# Side-chain swaps in an antibody Fv against a DUF1330 protein

The target is a DUF1330 domain-containing protein from Cytophagales. The site is mostly helical, with adjoining strand and loop residues.

Target sequence: METPPKAYLVLDLEVTDPAGMARYREQALPLVVQYGGRTIIRELNPVTLEGDWKPKAFVVHEFKDREAALRFYHSEEYAPLKALRNASTRSNGVLVDGLS

Starting Fv: VH: QVQLQQSDAELVKPGASVKISCKASGYDSTNYVMHWVKQKPEQGLEWIGYIIALDDLIKYNEKFKGKATLTADKSSSTAYMQLNSLTSEDSAVYFCKMQGQPYWGQGTTLTVSS VL: DIVMTQSQKFMSTSLGNRVSVTCKASQNVGTRLAWFQQKPGQSPKTLIYSASTRYSGVPDRFTGSGSGTDFTLTINNVQSEDLAEYFCQQSKYSPFTFGGGTKLEIK

In silico complex, binder last:
């Protein structure tokens, strides 16, 4: 019997509409918690150590497992908020498993 | 199912403060979002705000800023709402509601009388 | 603030009938709409979220429909235990405002 590892929704963001992003966070952060997640990183000034990748902001949501993260991401409740985030930012996102 | 138990009814004088509690049980996560709602008799409902318990992240209805203060005890699954500078307009039933759950707390009746 | 209007304050019906409770938003709220039931002397219970999705344990005679500004809660085959007040609430824009309620009477 295996316990699934935690999962991490990792977002690299450039805010293009600050009011839209504020409205997004106001509703998206409680929804993350509703689906078994928690925001564990919100870095607005990442330090570049090497390479050409220079993210403007870096956000990580931890979920209890990959299934929970995917339920959040594909939920009817998140769909309009995802659209608001995409209209308010240029962003990239991935979902990854943690080691445990 | 999640169950929300609120503190008992309060009878208080104008100008006082009151702190209403909402204890969650049957919930197997350490983090939650608690909403608070005001209902006056024979009237509709007003959303007061929410708190994300572990992060102390709070959003208020602007109407209730300064009137309500939301807190949570991270170790006991208990959320609180303090109401300050009470007047007769604050007499109401107050509910807690956990986001994502269908059942509300049983309500706490607040009566402010001189 | 978004005004949620439930134009009928009271509705009366007989057992077994179909009733529709309406809710209109002052601006487009998409599907960010919930329906609540409050029986006399009790706290509210959420029936529907996302305009049309029932919570587990809610009888299938309750259906929600609509999007944007016009929403309907339909109760088919009305039962005596459906005597209650019904409220809508939008959650697209803070503050998350409620409709004024519709009291359903069974006669």
């Amino acid at each position: 019997m295996e316990t699934p590892p935690k999962a991490y929704l990792v977002l690299d963001l450039e805010v293009t509409d600050p009011a839209g992003m504020a409205r997004y966070r106001e509703q998206a952060l409680p929804l993350v918690v509703q689906y078994g997640g928690r925001t564990i990183i919100r870095e607005l000034n990442p330090v570049t150590l090497e390479g050409d990748w220079k993210p403007k902001a870096f956000v990580v949501h931890e979920f209890k497992d990959r299934e929970a993260a995917l339920r959040f991401y594909h939920s009817e409740e998140y769909a309009p908020l995802k659209a608001l985030r995409n209209a308010s930012t240029r962003s990239n996102g991935v979902l990854v498993d943690g080691l445990s | 199912q999640v169950q929300l138990q609120q503190s008992d009814a309060e009878l208080v004088k104008p100008g006082a403060s009151v702190k209403i509690s909402c204890k969650a049980s049957g919930y197997d996560s350490t983090n939650y979002v608690m909403h608070w709602v005001k209902q006056k008799p024979e009237q509709g409902l007003e959303w007061i705000g929410y708190i994300i318990a572990l992060d102390d992240l709070i959003k208020y209805n602007e109407k209730f800023k300064g009137k309500a203060t939301l807190t949570a005890d991270k170790s006991s699954s208990t959320a609180y709402m303090q109401l300050n500078s009470l007047t007769s307009e604050d007499s109401a039933v107050y509910f807690c509601k956990m986001q994502g759950q269908p059942y509300w707390g049983q309500g706490t009746t607040l009566t402010v009388s001189s | 603030d978004i005004v949620m209007t439930q134009s009928q304050k009271f509705m009366s019906t007989s057992l077994g009938n179909r009733v529709s409770v309406t809710c209109k938003a002052s601006q487009n709220v998409g599907t960010r709409l919930a329906w609540f039931q409050q029986k006399p002397g009790q706290s509210p219970k959420t029936l529907i979220y996302s305009a049309s999705t029932r919570y587990s344990g809610v009888p299938d005679r309750f259906t929600g429909s609509g999007s944007g500004t016009d929403f309907t809660l339909t109760i088919n085959n009305v039962q005596s235990e459906d005597l209650a007040e019904y409220f809508c609430q939008q959650s697209k824009y803070s503050p998350f405002t409620f409709g004024g309620g519709t009291k359903l009477e069974i006669k």

Binder residues are marked HC (heavy chain) or LC (light chain) and numbered sequentially along each chain; unmarked residues belong to the target. All structures and binding effects described here are predicted by computation, not measured in a laboratory. Each mutant is built on and compared with the template, the best design so far.

## 1. LC Lys92Phe/Tyr93Trp

In CDR-L3, the backbone of LC Lys92 hydrogen-bonds to target Gln27, and LC Tyr93 rests against Arg23. The modelled interface improves, and the mutant becomes the template. LC Trp93 contacts Arg23 and Leu84, LC Phe92 grazes Gln27 and Pro80, and LC Arg32 gains a hydrogen bond to the Glu77 backbone. Added nonpolar surface probably helps, though neither swap is isolated.

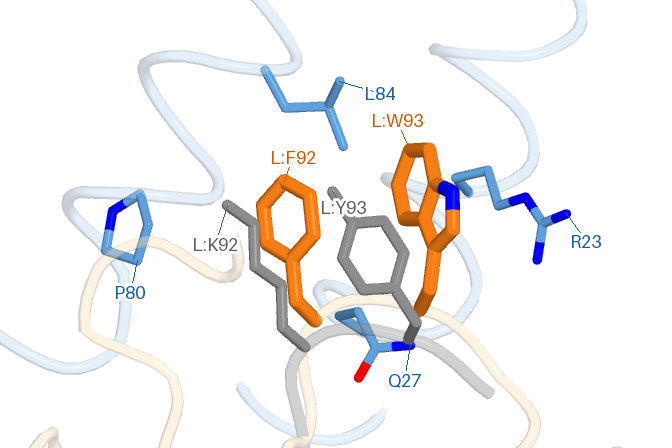
LC Lys92Phe/Tyr93Trp, with old side chains gray, new ones orange, and target Arg23, Gln27, Pro80 and Leu84 blue. In every panel, a dashed line is a polar contact in that particular model; the text counts only contacts that most of the models share.

## 2. HC Gln99Met/LC Ser50Arg

HC Gln99 contacts Pro30 and hydrogen-bonds to Gln34, while LC Ser50 lightly brushes Glu76 and Glu77. The mutant ranks far lower. LC Arg50 forms salt bridges with both glutamates, but HC Met99 offers only packing, and LC Arg32 and LC Tyr49 lose contacts. These losses, including the Gln34 hydrogen bond, may outweigh the new charge pairs.

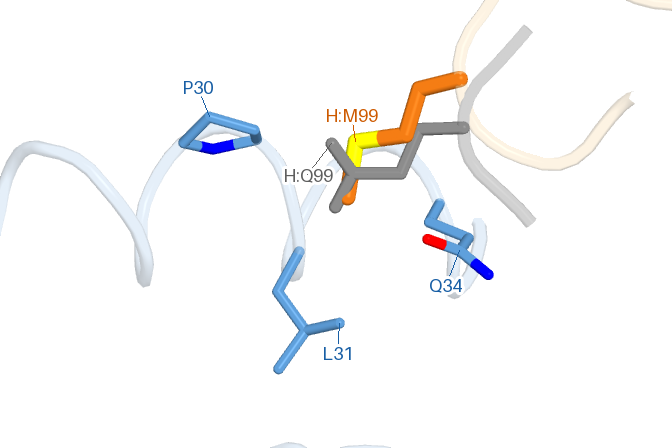
HC Gln99Met beside target Pro30, Leu31 and Gln34.

## 3. HC Ile58Gln/LC Ser94Leu

HC Ile58 makes no lasting contact; LC Ser94 hydrogen-bonds to Glu26 and, through its backbone, to Arg23. The pair is computed to be favorable and is carried forward. LC Leu94 lies against Glu26, and LC Phe92 settles onto Pro80 and Leu81. HC Gln58 stays off the interface, making the leucine the likelier, though unproven, contributor.

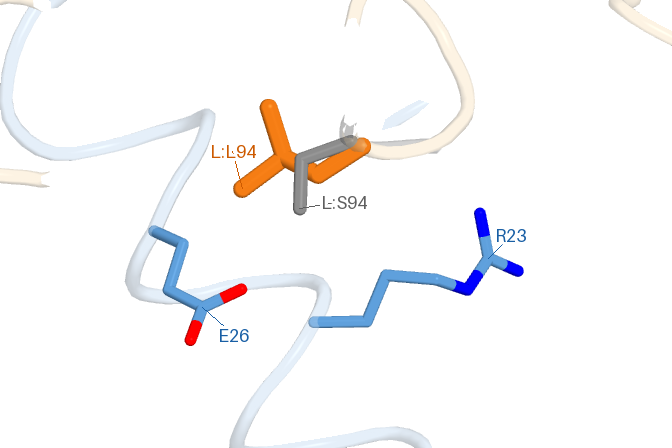
LC Ser94Leu with target Arg23 and Glu26.

## 4. LC Phe96Asn

LC Phe96, in CDR-L3, only skims Gln27 in the template. The mutant ranks higher and becomes the new template. LC Asn96 and the LC Ser91 backbone both hydrogen-bond to Gln27, although the LC Phe92 backbone loses its bond there and HC Lys59 loses its salt bridge to Glu26. A small amide apparently suits the polar glutamine better than a phenyl ring does.

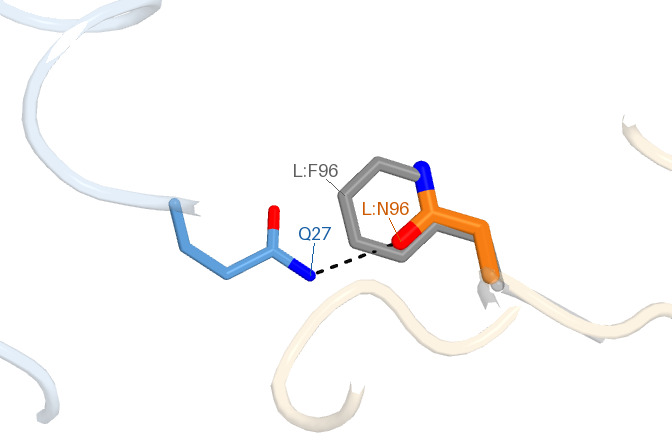
LC Phe96Asn next to target Gln27.

## 5. LC Phe92Lys/Trp93Tyr

These swaps restore the starting residues where LC Phe92 now covers Pro80, Leu81 and Leu84, and LC Trp93 meets Arg23. The modelled interface deteriorates sharply. LC Lys92 makes only a backbone hydrogen bond to Gln27, LC Tyr93 leaves Arg23, and LC Arg32 slips off Pro80 and Leu81. Uncovering this hydrophobic patch is the likely cost.

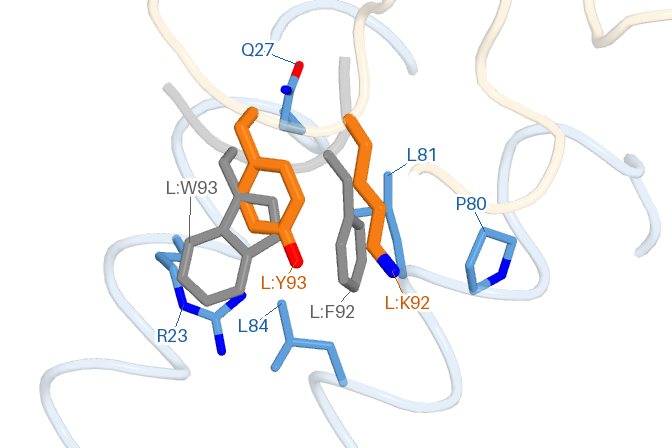
LC Phe92Lys/Trp93Tyr among target Arg23, Gln27, Pro80, Leu81 and Leu84.

## 6. LC Arg32Ile/Ser91Gln

LC Arg32, in CDR-L1, hydrogen-bonds to the Glu77 backbone and lies along Pro80 and Leu81; the LC Ser91 backbone bonds to Gln27. This mutant ranks lower. LC Gln91 preserves its backbone bond, whereas LC Ile32 touches Glu77 and Pro80 without hydrogen bonding. The loss of arginine's reach and donor groups may contribute.

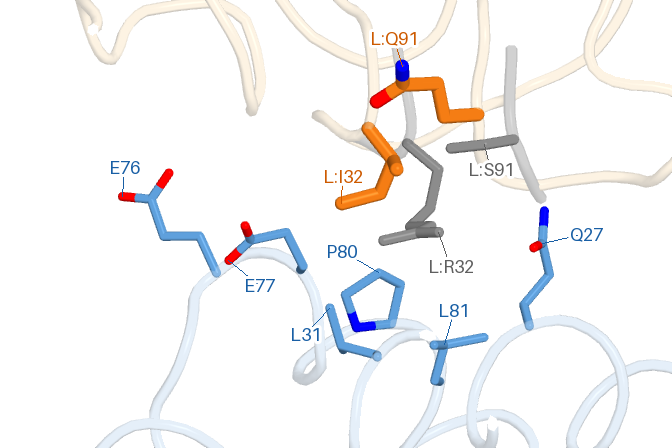
LC Arg32Ile/Ser91Gln near target Gln27, Glu77, Pro80 and Leu81.

## 7. HC Leu54Ile/LC Trp93Tyr

HC Leu54 leans on Arg38, and LC Trp93 on Arg23. The ranking is essentially unchanged, so the template stays. Both conservative replacements keep those contacts, suggesting that mutant 5 suffers mainly from losing LC Phe92.

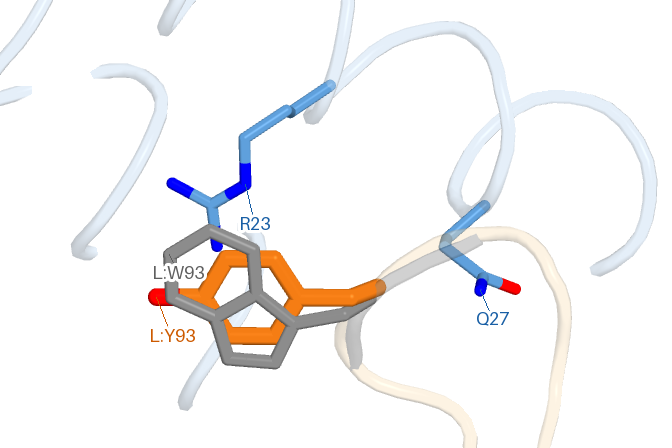
LC Trp93Tyr with target Arg23 and Gln27.

## 8. HC Val33Lys/Leu54Phe

HC Val33, in CDR-H1, sits against target Pro30 and Val33, while HC Leu54 contacts Arg38. The pair is computed to be strongly unfavorable. The Fv cannot be placed reliably, so contacts offer no explanation. A long, charged lysine plausibly fits this nonpolar surface poorly, but the phenylalanine may also matter.

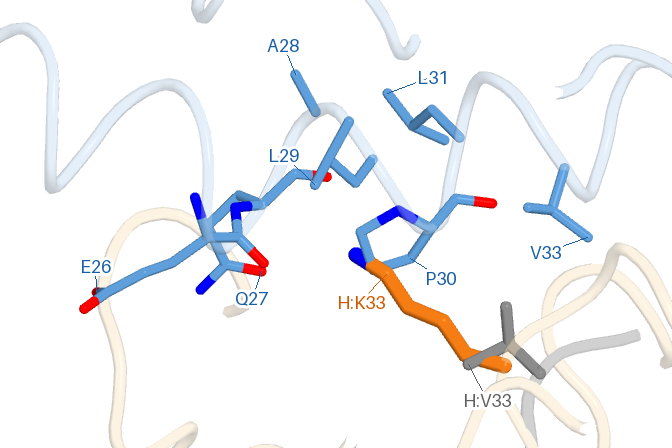
HC Val33Lys laid onto the template's pose, near target Leu29, Pro30, Leu31 and Val33.

## 9. HC Leu54Glu/Gly100Tyr

HC Leu54 touches Arg38, and HC Gly100 in CDR-H3 scarcely reaches Gln34. The mutant ranks much lower. HC Tyr100 gains contact with Gln34, but HC Glu54 hardly engages Arg38, and the salt bridge from HC Asp55 to that arginine disappears. Adjacent acids may repel each other, or tyrosine may strain the loop where glycine sat.

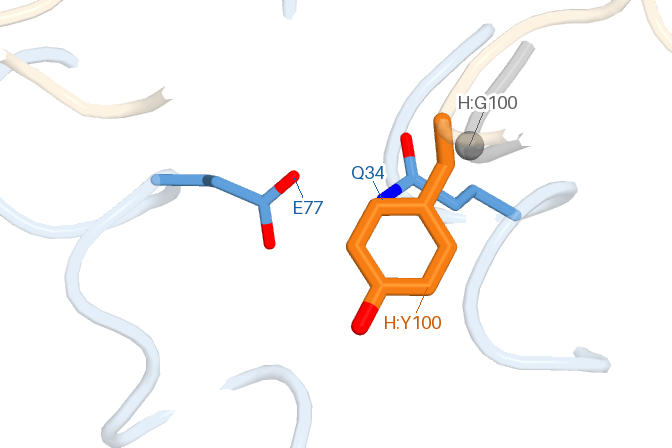
HC Gly100Tyr beside target Gln34 and Glu77.

## 10. HC Ile52Thr/LC Arg32Tyr

HC Ile52 contacts Leu29, and LC Arg32 spans Glu77, Pro80 and Leu81. Here the modelled interface deteriorates greatly. LC Tyr32 retains the arginine's contacts, but HC Thr52 disengages, HC Asn31 loses its bond to the Gly37 backbone, and HC Gln99 loses packing. A loosened heavy chain is a plausible cause, and either swap could be responsible.

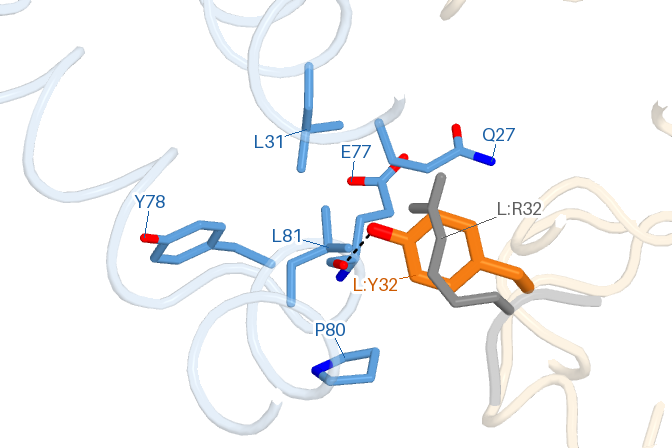
LC Arg32Tyr near target Gln27, Glu77, Pro80 and Leu81.

## 11. HC Gln99Tyr

HC Gln99, in CDR-H3, lies against Pro30 and Gln34 and hydrogen-bonds to the latter. The single swap ranks far lower. HC Tyr99 adds contact with Leu31 but forfeits the Gln34 bond, and LC Ser91 and LC Asn96 lose their bonds to Gln27. The bulky ring seems to disrupt polar pairing on both chains.

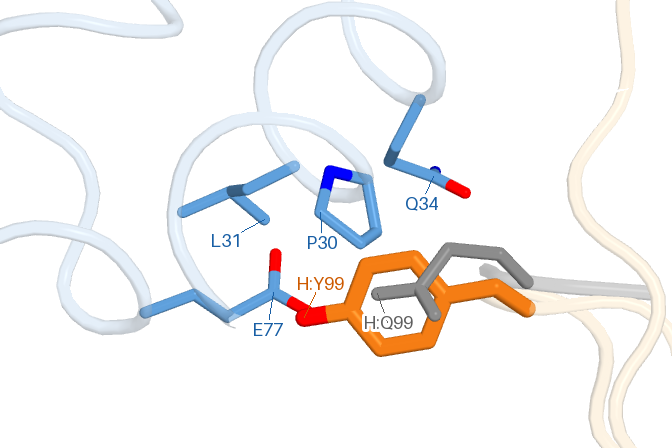
HC Gln99Tyr with target Pro30, Leu31, Gln34 and Glu77.

## 12. LC Thr53Tyr

LC Thr53, in CDR-L2, hydrogen-bonds to Glu76. The mutant ranks about level with the template and is not adopted. LC Tyr53 rests against Glu76 instead, apparently an even exchange of hydrogen bonding for packing.

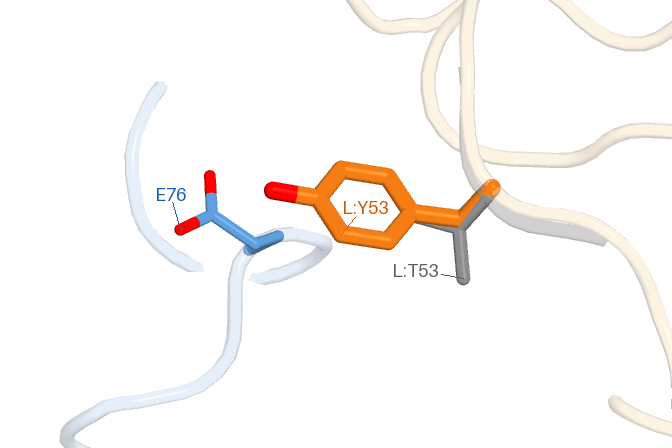
LC Thr53Tyr next to target Glu76.

## 13. HC Leu54Gln/LC Phe92Glu

HC Leu54 meets Arg38, and LC Phe92 covers Pro80, Leu81 and Leu84. These swaps are computed to be unfavorable. HC Gln54 keeps its contact, while LC Glu92 leaves the patch for a salt bridge with Arg23 and backbone bonds to Arg23 and Gln27. The polar gains probably fail to replace the ring's packing.

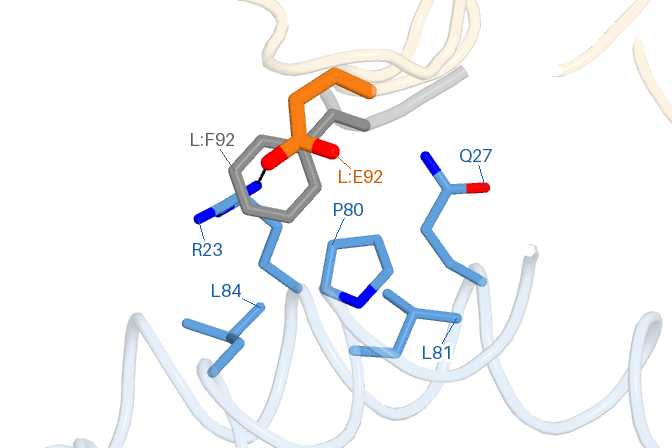
LC Phe92Glu among target Arg23, Gln27, Pro80, Leu81 and Leu84.

## 14. LC Phe92Asp

This swap changes only LC Phe92, the ring over Pro80, Leu81 and Leu84. The modelled interface deteriorates. LC Asp92 likewise pairs with Arg23 and abandons the patch, and LC Asn96 loses its Gln27 bond. The isolated swap supports the inference that hydrophobic coverage is worth more here than a salt bridge.

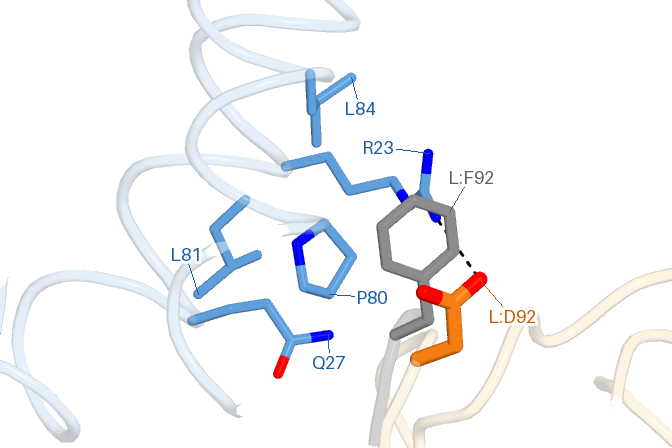
LC Phe92Asp with target Arg23, Gln27, Pro80, Leu81 and Leu84.

## 15. HC Gln99Glu/LC Phe92Lys

HC Gln99 engages Pro30 and Gln34, and LC Phe92 occupies the hydrophobic patch. The mutant ranks far lower, with no dependable binding geometry from which to read contacts. Both swaps put charge at positions that already appear sensitive, but their effects cannot be separated.

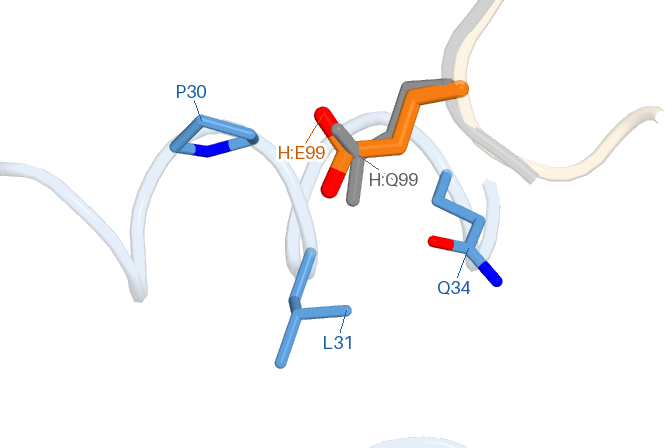
HC Gln99Glu laid onto the template's pose, beside target Pro30, Leu31 and Gln34.

## Final design and site preferences

The best design is mutant 4, which carries HC Ile58Gln and LC Lys92Phe/Tyr93Trp/Ser94Leu/Phe96Asn. It ranks far higher than the start, and its interface is confidently predicted.

Final Fv: VH: QVQLQQSDAELVKPGASVKISCKASGYDSTNYVMHWVKQKPEQGLEWIGYIIALDDLQKYNEKFKGKATLTADKSSSTAYMQLNSLTSEDSAVYFCKMQGQPYWGQGTTLTVSS VL: DIVMTQSQKFMSTSLGNRVSVTCKASQNVGTRLAWFQQKPGQSPKTLIYSASTRYSGVPDRFTGSGSGTDFTLTINNVQSEDLAEYFCQQSFWLPNTFGGGTKLEIK

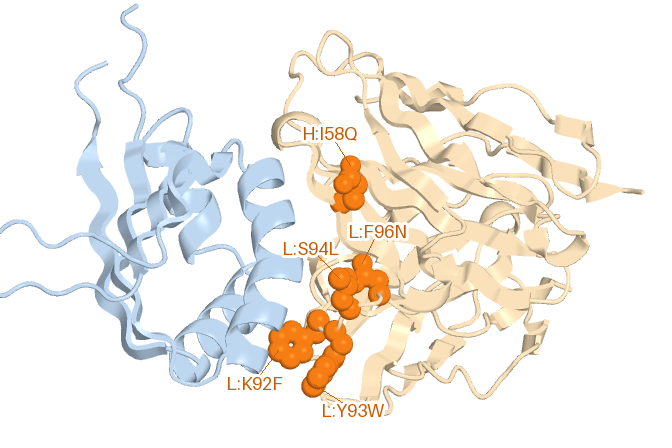
The final complex, with the target pale blue, the binder pale orange, and side chains that differ from the start as orange spheres.

The predictions favor a hydrophobic ring at LC 92 over target Pro80, Leu81 and Leu84, together with neutral amides facing the target glutamines: LC Asn96 for Gln27 and HC Gln99 for Gln34. Tryptophan or tyrosine appears to serve at LC 93 against Arg23, beside LC Leu94 on Glu26. The favored design also retains LC Arg32 along Glu77, Pro80 and Leu81, nonpolar HC Val33 and HC Ile52 on Pro30 and Leu29, HC Tyr50 bonded to the Glu26 backbone, and HC Asp55 paired with Arg38.

The predictions argue against charge at LC 92 and against replacing HC Gln99. On weaker evidence from paired swaps, they also disfavor lysine at HC 33 and glutamate at HC 54. New salt bridges are not predicted to pay when they come at the expense of existing packing and hydrogen bonds.